The target is a bacterial protein-N(pi)-phosphohistidine--D-fructose phosphotransferase, possibly just one domain of it.

Target sequence: MYIVCVAACPTGVAHTYMAAEALEMVGRQRGHEVKVETQGGMGVENEITADDLARAGAVIIAADVAITGKERFDGMMKLECSVADPIKFGEAVFEAIEAEIANG

Starting antibody Fv, numbered sequentially along each chain: VH: QVQLQQSGAELVRPGTSVKMSCKAAGYNSTYYWMGWIKQRPGHGLEWIGDINPYDGDINYNEKFKVKATLTADTSSVTAYMQLSSLTSEDSAIYYCTREDSLEGLYWGQGTLVTVSA VL: DIVMTQSPSSLAMSVGQKVTLSCKSSQSLYRKSLKKNFLAWYQQKPGQSPKMLVYFASNRASGVPDRFIGSGSGTDFTLTISSVQAEDLADYFCQQSSPYSMTFGAGTKLELK

This is the structural model for those sequences.
């Protein structure tokens, strides 16, 4: 499934990139195609586009702050968690969104 | 299936350093963290820290931040831990682990470190 | 830091008896976003590495006999062995996971009478 993600951390650029890498790698290991937008001190990187949203089956928001452009994801199957969650708990994050997809 | 092979027992003098290794065996195509845990009789299990061998990111338990140095070699899928300025309090079994948020920890066989004057 | 408190510290039982081990955490281990309690149970037999029995408080690990039953939520957790076998002689540890740390209980030693 194509899953789009946002990673955002107010205090640690490193945690944002760690979360993004974990989401990408664990998602691919579980058979998904994953794109991760990061929002941090360097602004928005790898931005999720309208074309991405048209393809996506679900969204994961791994953020410790309110993200920019959250309204883009209105009406989508969505998991919201801490930026820290995917770093060590990536399999649990994907298990959770996969369970929501199966029920939806 | 992942297996963890740790380096052999160490008998060392106070004030020296020791470096131990942990090699993941089996096909490895996945993102993971490798951790280290200290076990002494009467002191239970203490998490020292972990390292991601893919990108080199490290988390330390603050108690061990000066005592332990974690490194990794991504090409050989090997994690290392060096303990510095050894004292008798460092005599323990040191386990390496592979962390999995769905199946918990895979454990190595342990490395016994004995610090003796 | 999250403190893990186990009781009893030791217990002597006969084969076939029911055993209940307690684990309490100083903070809730429930993560609402993931709908999981991040609590695991490990068995350690003499001279061996710890082996996982239960993860997410109640999920039995692969290959673990049905007699091992994890339960509880939040701050109070139990491991039940419904009918103790001779091979169950071991130390039992609970463990919390958080994103940047983990903590273990002091353990419960299970002995046969």
């Amino acid at each position: 499934m194509y899953i789009v993600c946002v990673a955002a951390c107010p205090t640690g650029v490193a945690h944002t990139y760690m979360a993004a890498e974990a989401l990408e790698m664990v998602g691919r290991q579980r058979g998904h195609e994953v794109k991760v937008e990061t929002q941090g001190g360097m602004g928005v990187e790898n931005e999720i586009t309208a074309d991405d949203l048209a393809r996506a089956g679900a969204v994961i928001i791994a953020a410790d702050v309110a993200i920019t452009g959250k309204e883009r994801f209105d009406g989508m199957m969505k998991l919201e968690c801490s930026v820290a969650d995917p770093i060590k708990f990536g399999e649990a994050v994907f298990e959770a969104i996969e369970a929501e997809i199966a029920n939806g | 299936q992942v297996q963890l092979q740790q380096s052999g027992a160490e008998l060392v003098r106070p004030g020296t350093s020791v470096k131990m290794s942990c090699k993941a065996a089996g096909y490895n195509s996945t993102y993971y963290w490798m951790g280290w845990i200290k076990q002494r009789p009467g002191h239970g299990l203490e998490w020292i820290g972990d390292i991601n061998p893919y990108d080199g990111d490290i988390n330390y338990n603050e108690k061990f931040k000066v005592k332990a140095t974690l490194t990794a070699d991504t090409s050989s899928v090997t994690a290392y831990m060096q303990l510095s300025s050894l004292t008798s309090e460092d005599s323990a079994i040191y386990y390496c682990t592979r962390e999995d948020s769905l199946e918990g920890l895979y454990w190595g066989q342990g490395t016994l470190v004995t610090v003796s004057a | 830091d999250i403190v893990m408190t186990q009781s009893p510290s030791s217990l002597a039982m006969s084969v076939g008896q029911k055993v209940t081990l307690s684990c309490k955490s100083s903070q809730s281990l429930y993560r609402k976003s993931l709908k999981k309690n991040f609590l695991a149970w490990y068995q350690q037999k003499p001279g061996q590495s710890p082996k996982m029995l239960v993860y997410f408080a109640s999920n039995r690990a692969s290959g673990v006999p049905d007699r091992f039953i994890g339960s509880g939520s939040g701050t109070d957790f139990t491991l039940t062995i419904s009918s103790v076998q001779a091979e169950d002689l071991a130390d039992y540890f609970c463990q919390q996971s958080s994103p940047y740390s983990m903590t273990f209980g002091a353990g419960t030693k299970l002995e046969l009478k």

Every structure and binding effect here is a computer prediction, plausible but not measured.

## Design 1: VL 33 and VL 100

With S to A at VL position 33 and Y to F at VL position 100, the design is predicted to outperform the starting Fv. Both mutations remove a hydroxyl. VL A33 still touches target C81 but gives up the serine's hydrogen bond to D85, while VL F100 keeps the tyrosine's contacts with target H15, A84 and I87. These largely nonpolar spots may suit less polar side chains, though no new contact explains the gain. This becomes the current lead.

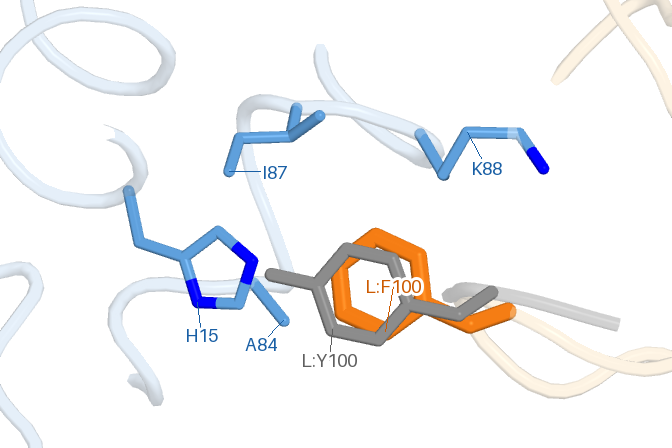
Y to F at VL position 100, with the old side chain gray, the new one orange, and target H15, A84, I87 and K88 blue. Throughout, dashed lines are the polar contacts of just the one model drawn; the text goes by what most predictions agree on, which may be fewer bonds.

## Design 2: VH 100 and VL 97

After D to N at VH position 100 and S to K at VL position 97, the predicted affinity is higher. Neither VH residue holds a steady target contact, and VL K97 rests against target F89 as the serine did. The contacts say little, but both mutations make the binder more positive, which could help near acidic target residues such as E91. Both carry forward.

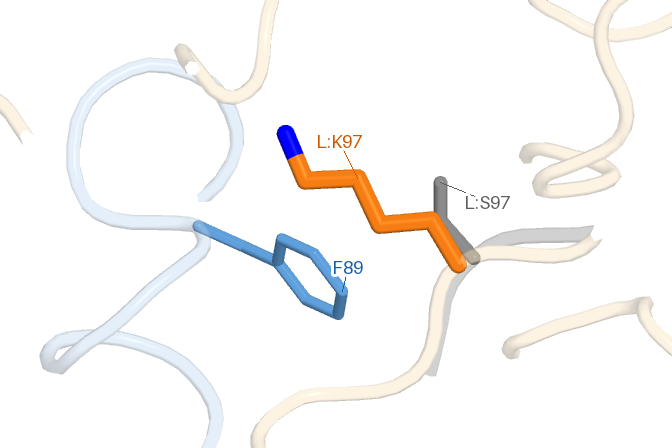
S to K at VL position 97, beside target F89.

## Design 3: VH 100 and VL 31

N to R at VH position 100 plus R to I at VL position 31 yields a binder expected to grip about as firmly as the current lead. VH R100 finds no lasting partner. VL I31 keeps target F89 but loses the salt bridge to D85. Either that bridge is dispensable or something offsets it, perhaps a new hydrogen bond from VH T30 to target Q29. The lead is unchanged.

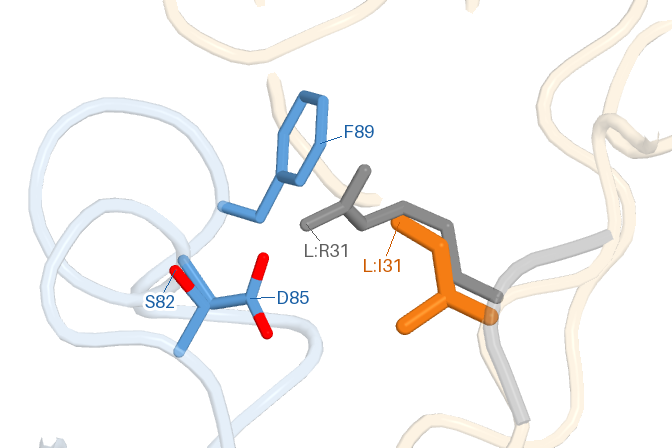
R to I at VL position 31, near target S82, D85 and F89.

## Design 4: VH 33 and VL 31

The model says W to M at VH position 33, with R to L at VL position 31, greatly weakens the interface. It cannot place this binder reliably, so only the old contacts are informative. VH W33 lies against target M18, I87 and K88 and hydrogen-bonds to the I87 backbone, a role that methionine's flexible chain would struggle to fill. Since design 3 tolerates losing VL R31, the tryptophan is the likelier cause. Neither mutation is kept.

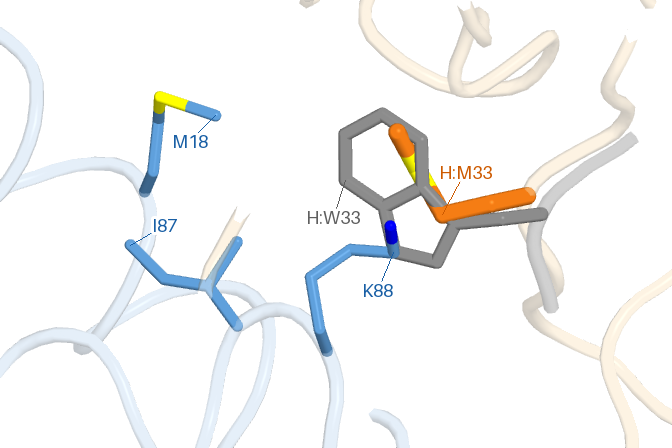
W to M at VH position 33, overlaid on the lead's pose with target M18, I87 and K88.

## Design 5: VH 55 and VH 57

For D to L at VH position 55 and D to F at VH position 57, the computed call is better. Both aspartates in CDR-H2 sit near target E21, like charge against like. VH L55 now meets target E21, A22 and M25, while VH F57 keeps M18 and adds I87. Trading repulsion for hydrophobic contact probably explains the gain.

Nearby, VH Y31 picks up hydrogen bonds to the backbone of target I87 and K88, while VH W33 loses M18 and its bond to I87. This is the new current lead.

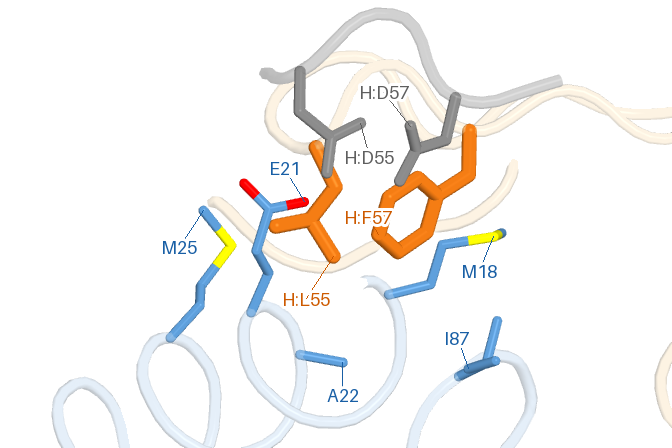
D to L at VH position 55 and D to F at VH position 57, with target M18, E21, A22, M25 and I87.

## Design 6: VH 101 and VL 98

With S to L at VH position 101 and S to E at VL position 98, the design is predicted to underperform the current lead. VH S101 in CDR-H3 touches target F89 and hydrogen-bonds to the backbone of E91 and A92. Leucine, bulkier and lacking a hydroxyl, only leans on E91. VL 98 merely grazes the target either way, so I suspect the lost serine bonds. Both mutations are dropped.

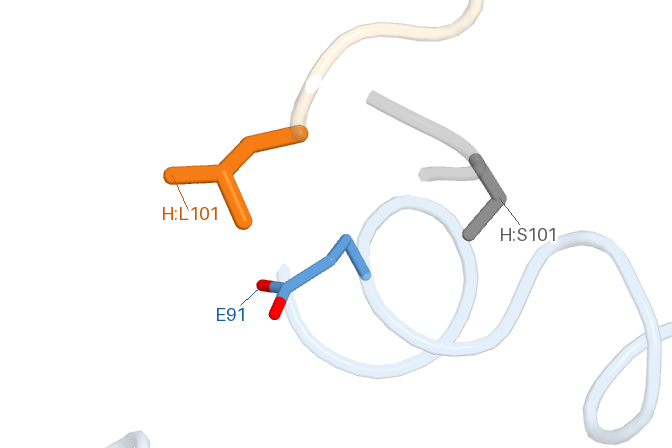
S to L at VH position 101 beside target E91, with the old binder superposed on the new pose.

## Design 7: VL 31 and VL 97

After R to V at VL position 31 and K to T at VL position 97, the modelled affinity is lower. VL V31 loses both the salt bridge to target D85 and the F89 contact, which isoleucine retains in design 3. VL T97 still reaches F89. Poorer coverage of that ring, reduced positive charge, or both could be responsible. The lead stays.

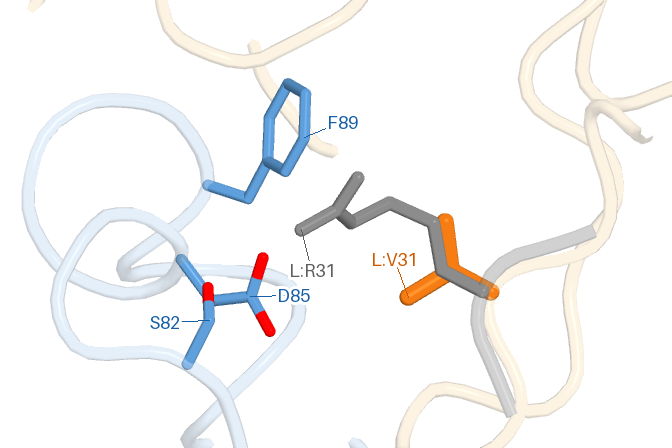
R to V at VL position 31, alongside target S82, D85 and F89.

## Design 8: VH 29 and VL 100

S to T at VH position 29 plus F to E at VL position 100 gives a predicted grip about as firm as the current lead's. VH T29 loses the hydrogen bond to target Q29, and VL E100 lets go of H15, A84 and I87. VH W33 and VH S101 gain backbone hydrogen bonds that might compensate, but the contacts do not fully explain the tie. Neither mutation is adopted.

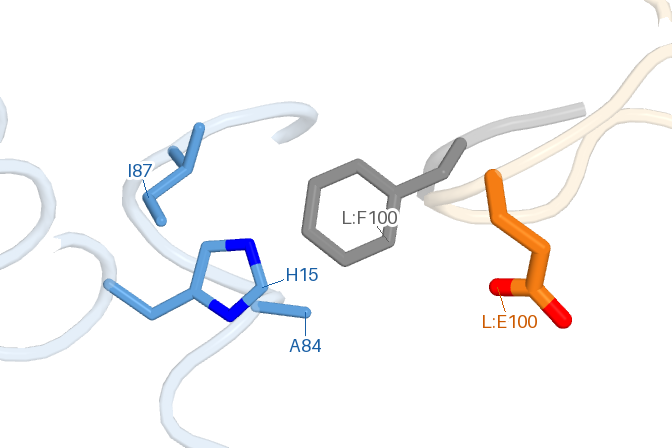
F to E at VL position 100, with target H15, A84 and I87.

## Design 9: VH 55 and VL 34

According to the model, L to V at VH position 55 with L to R at VL position 34 severely weakens the interface, leaving no trustworthy binding arrangement. In the lead, VL L34 nestles among target F89, A92 and V93, a hydrophobic patch likely to be a poor home for arginine. The shorter VH V55 may also fall short of target A22 and M25. Both leucines stay.

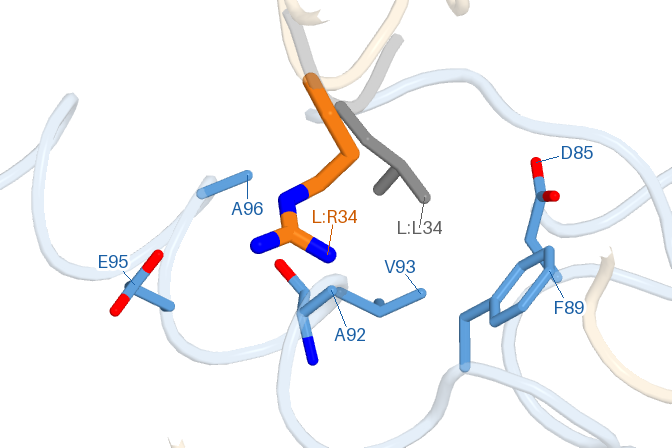
L to R at VL position 34, overlaid on the lead's pose with target D85, F89, A92, V93, E95 and A96.

## Design 10: VH 29 and VH 31

For S to D at VH position 29 and Y to L at VH position 31, the predicted verdict is little difference. VH D29 loses the bond to target Q29. VH Y31 touches target M25, V26, G90 and E91 and hydrogen-bonds to the backbone around I87, whereas leucine reaches only V26 and Q29. The contacts do not explain why this costs so little, a reminder that a well-connected residue can be replaceable. The lead holds.

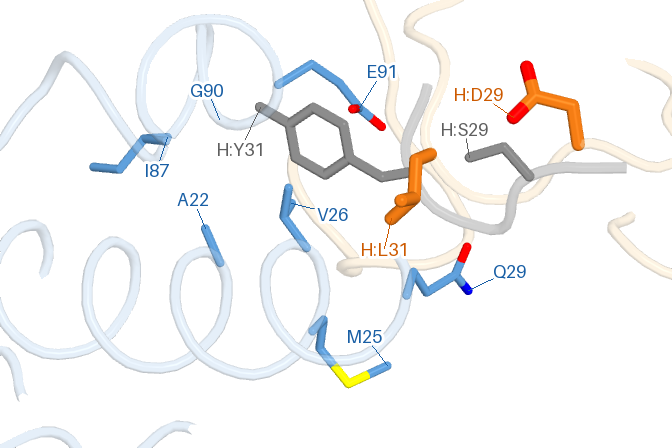
S to D at VH position 29 and Y to L at VH position 31, with target A22, M25, V26, Q29, I87, G90 and E91.

## Design 11: VH 102 and VL 100

With L to N at VH position 102 and F to L at VL position 100, the design is expected to fall behind the current lead. VH L102 lies along target E91, A92 and E95, while the polar asparagine touches only F89 and E91. VL L100 just brushes target H15. Because design 8 tolerates losing the VL F100 contacts, VH 102 looks the more sensitive site. Neither mutation carries forward.

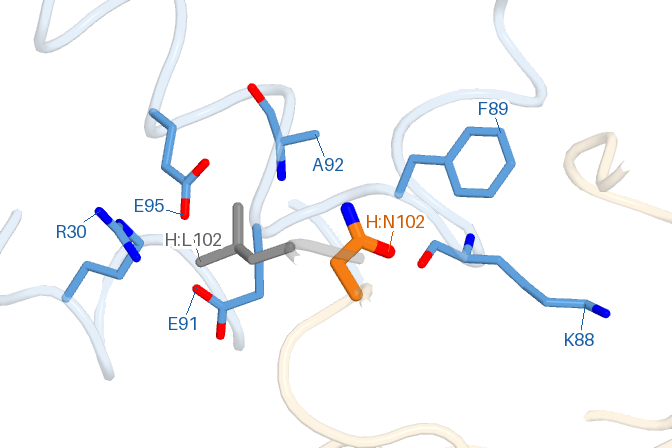
L to N at VH position 102, with target R30, K88, F89, E91, A92 and E95.

## Design 12: VH 50 and VL 31

After D to N at VH position 50 and R to Y at VL position 31, the computed affinity is much lower. VH N50 is similar in size to aspartate but cannot form its salt bridge to target K88. VL Y31 keeps target F89 and loses D85, as isoleucine does in design 3. That points toward the K88 bridge, although tyrosine's bulk may contribute. The lead is retained.

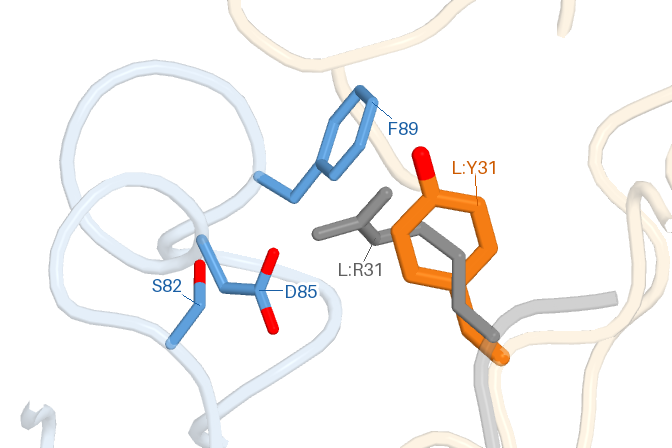
R to Y at VL position 31, near target S82, D85 and F89.

## Design 13: VH 31 and VH 101

Y to Q at VH position 31 plus S to K at VH position 101 yields a binder predicted to grip far less firmly. VH Q31 touches only target Q29. VH K101 loses the serine's backbone bonds and hardly reaches target E91, despite the opposite charge. Read with designs 6 and 10, this suggests VH S101 matters more, though a polar residue at VH 31 may add to the cost. Both are discarded.

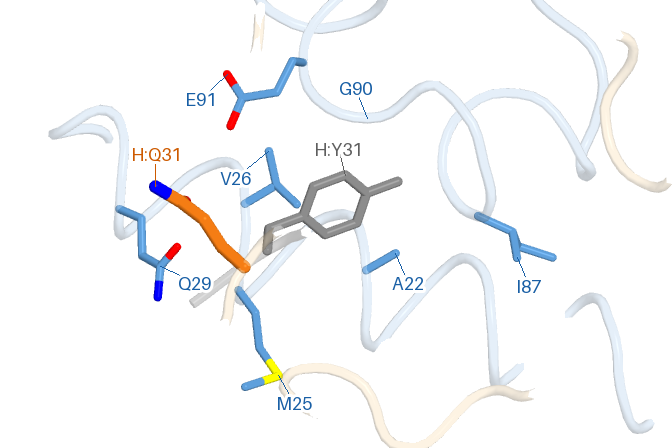
Y to Q at VH position 31, with target A22, M25, V26, Q29, I87, G90 and E91.

## Design 14: VH 50 and VL 35

The model says D to E at VH position 50 with K to R at VL position 35 leaves the interface about as strong. VH E50 keeps the salt bridge to target K88, and VL R35 keeps the one to target E100, each adding some packing. Charge seems to matter more here than exact length. The lead does not change.

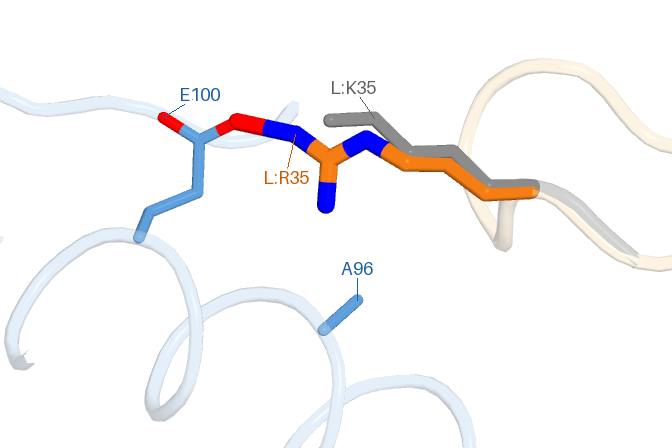
K to R at VL position 35, beside target A96 and E100.

## Design 15: VH 102 and VL 100

For L to V at VH position 102 and F to R at VL position 100, the predicted result is far worse. VH V102 keeps target E91 but loses A92 and E95, so hydrophobicity without leucine's reach appears insufficient. VL R100 has no steady contact and may add its own penalty. Neither is kept.

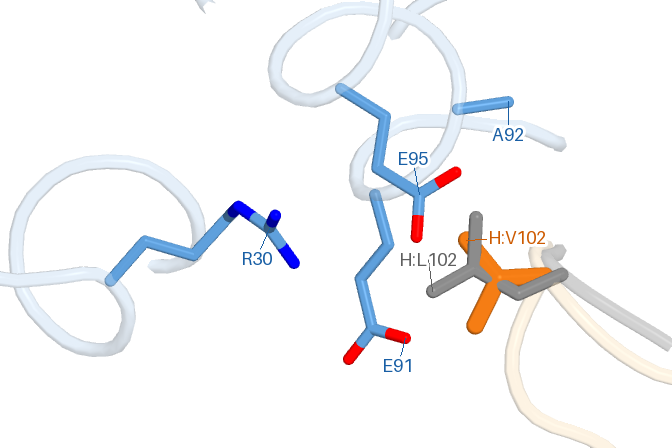
L to V at VH position 102, with target R30, E91, A92 and E95.

## What the predictions favor

The best overall is design 5, predicted to bind far better than the start, with a confidently modelled interface. It carries N100, L55 and F57 in VH, and A33, K97 and F100 in VL.

Final sequence: VH: QVQLQQSGAELVRPGTSVKMSCKAAGYNSTYYWMGWIKQRPGHGLEWIGDINPYLGFINYNEKFKVKATLTADTSSVTAYMQLSSLTSEDSAIYYCTRENSLEGLYWGQGTLVTVSA VL: DIVMTQSPSSLAMSVGQKVTLSCKSSQSLYRKALKKNFLAWYQQKPGQSPKMLVYFASNRASGVPDRFIGSGSGTDFTLTISSVQAEDLADYFCQQKSPFSMTFGAGTKLELK

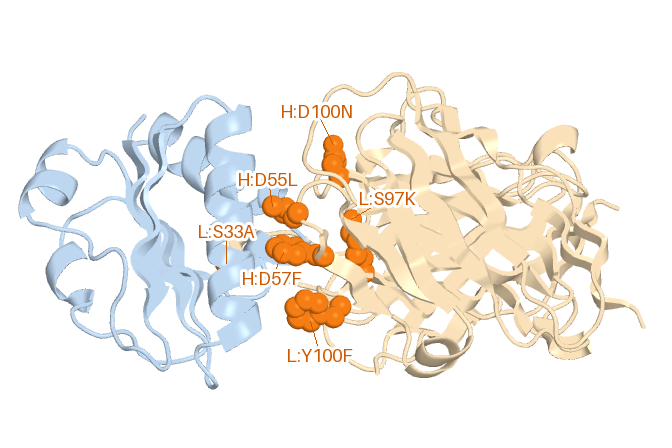
The final complex, with the target pale blue, the binder pale orange, and side chains that differ from the start as orange spheres.

Mutations always come in pairs here, so single-position preferences are inferences. The predictions favor a binder built around target K88 and F89. K88 takes acidic partners, D or E at VH 50 alongside VH E99, with VH W33 next to it. F89 is enclosed by VL R31, L34, F38, K97 and P99. Along target E91 to E95, the favored pair is a small hydrogen-bonding serine at VH 101 and a leucine at VH 102.

The target's M18 to M25 face suits hydrophobic residues at VH 55 and 57, while target D85, E95 and E100 pair with basic residues at VL 31, 36 and 35. VH 29, 31 and 100 and VL 31 and 100 each tolerate some substitutions.

The changes to avoid are acids near target E21, neutralizing VH 50, replacing VH W33, enlarging VH S101, shortening VH L102, and putting a charge in the hydrophobic patch under VL L34.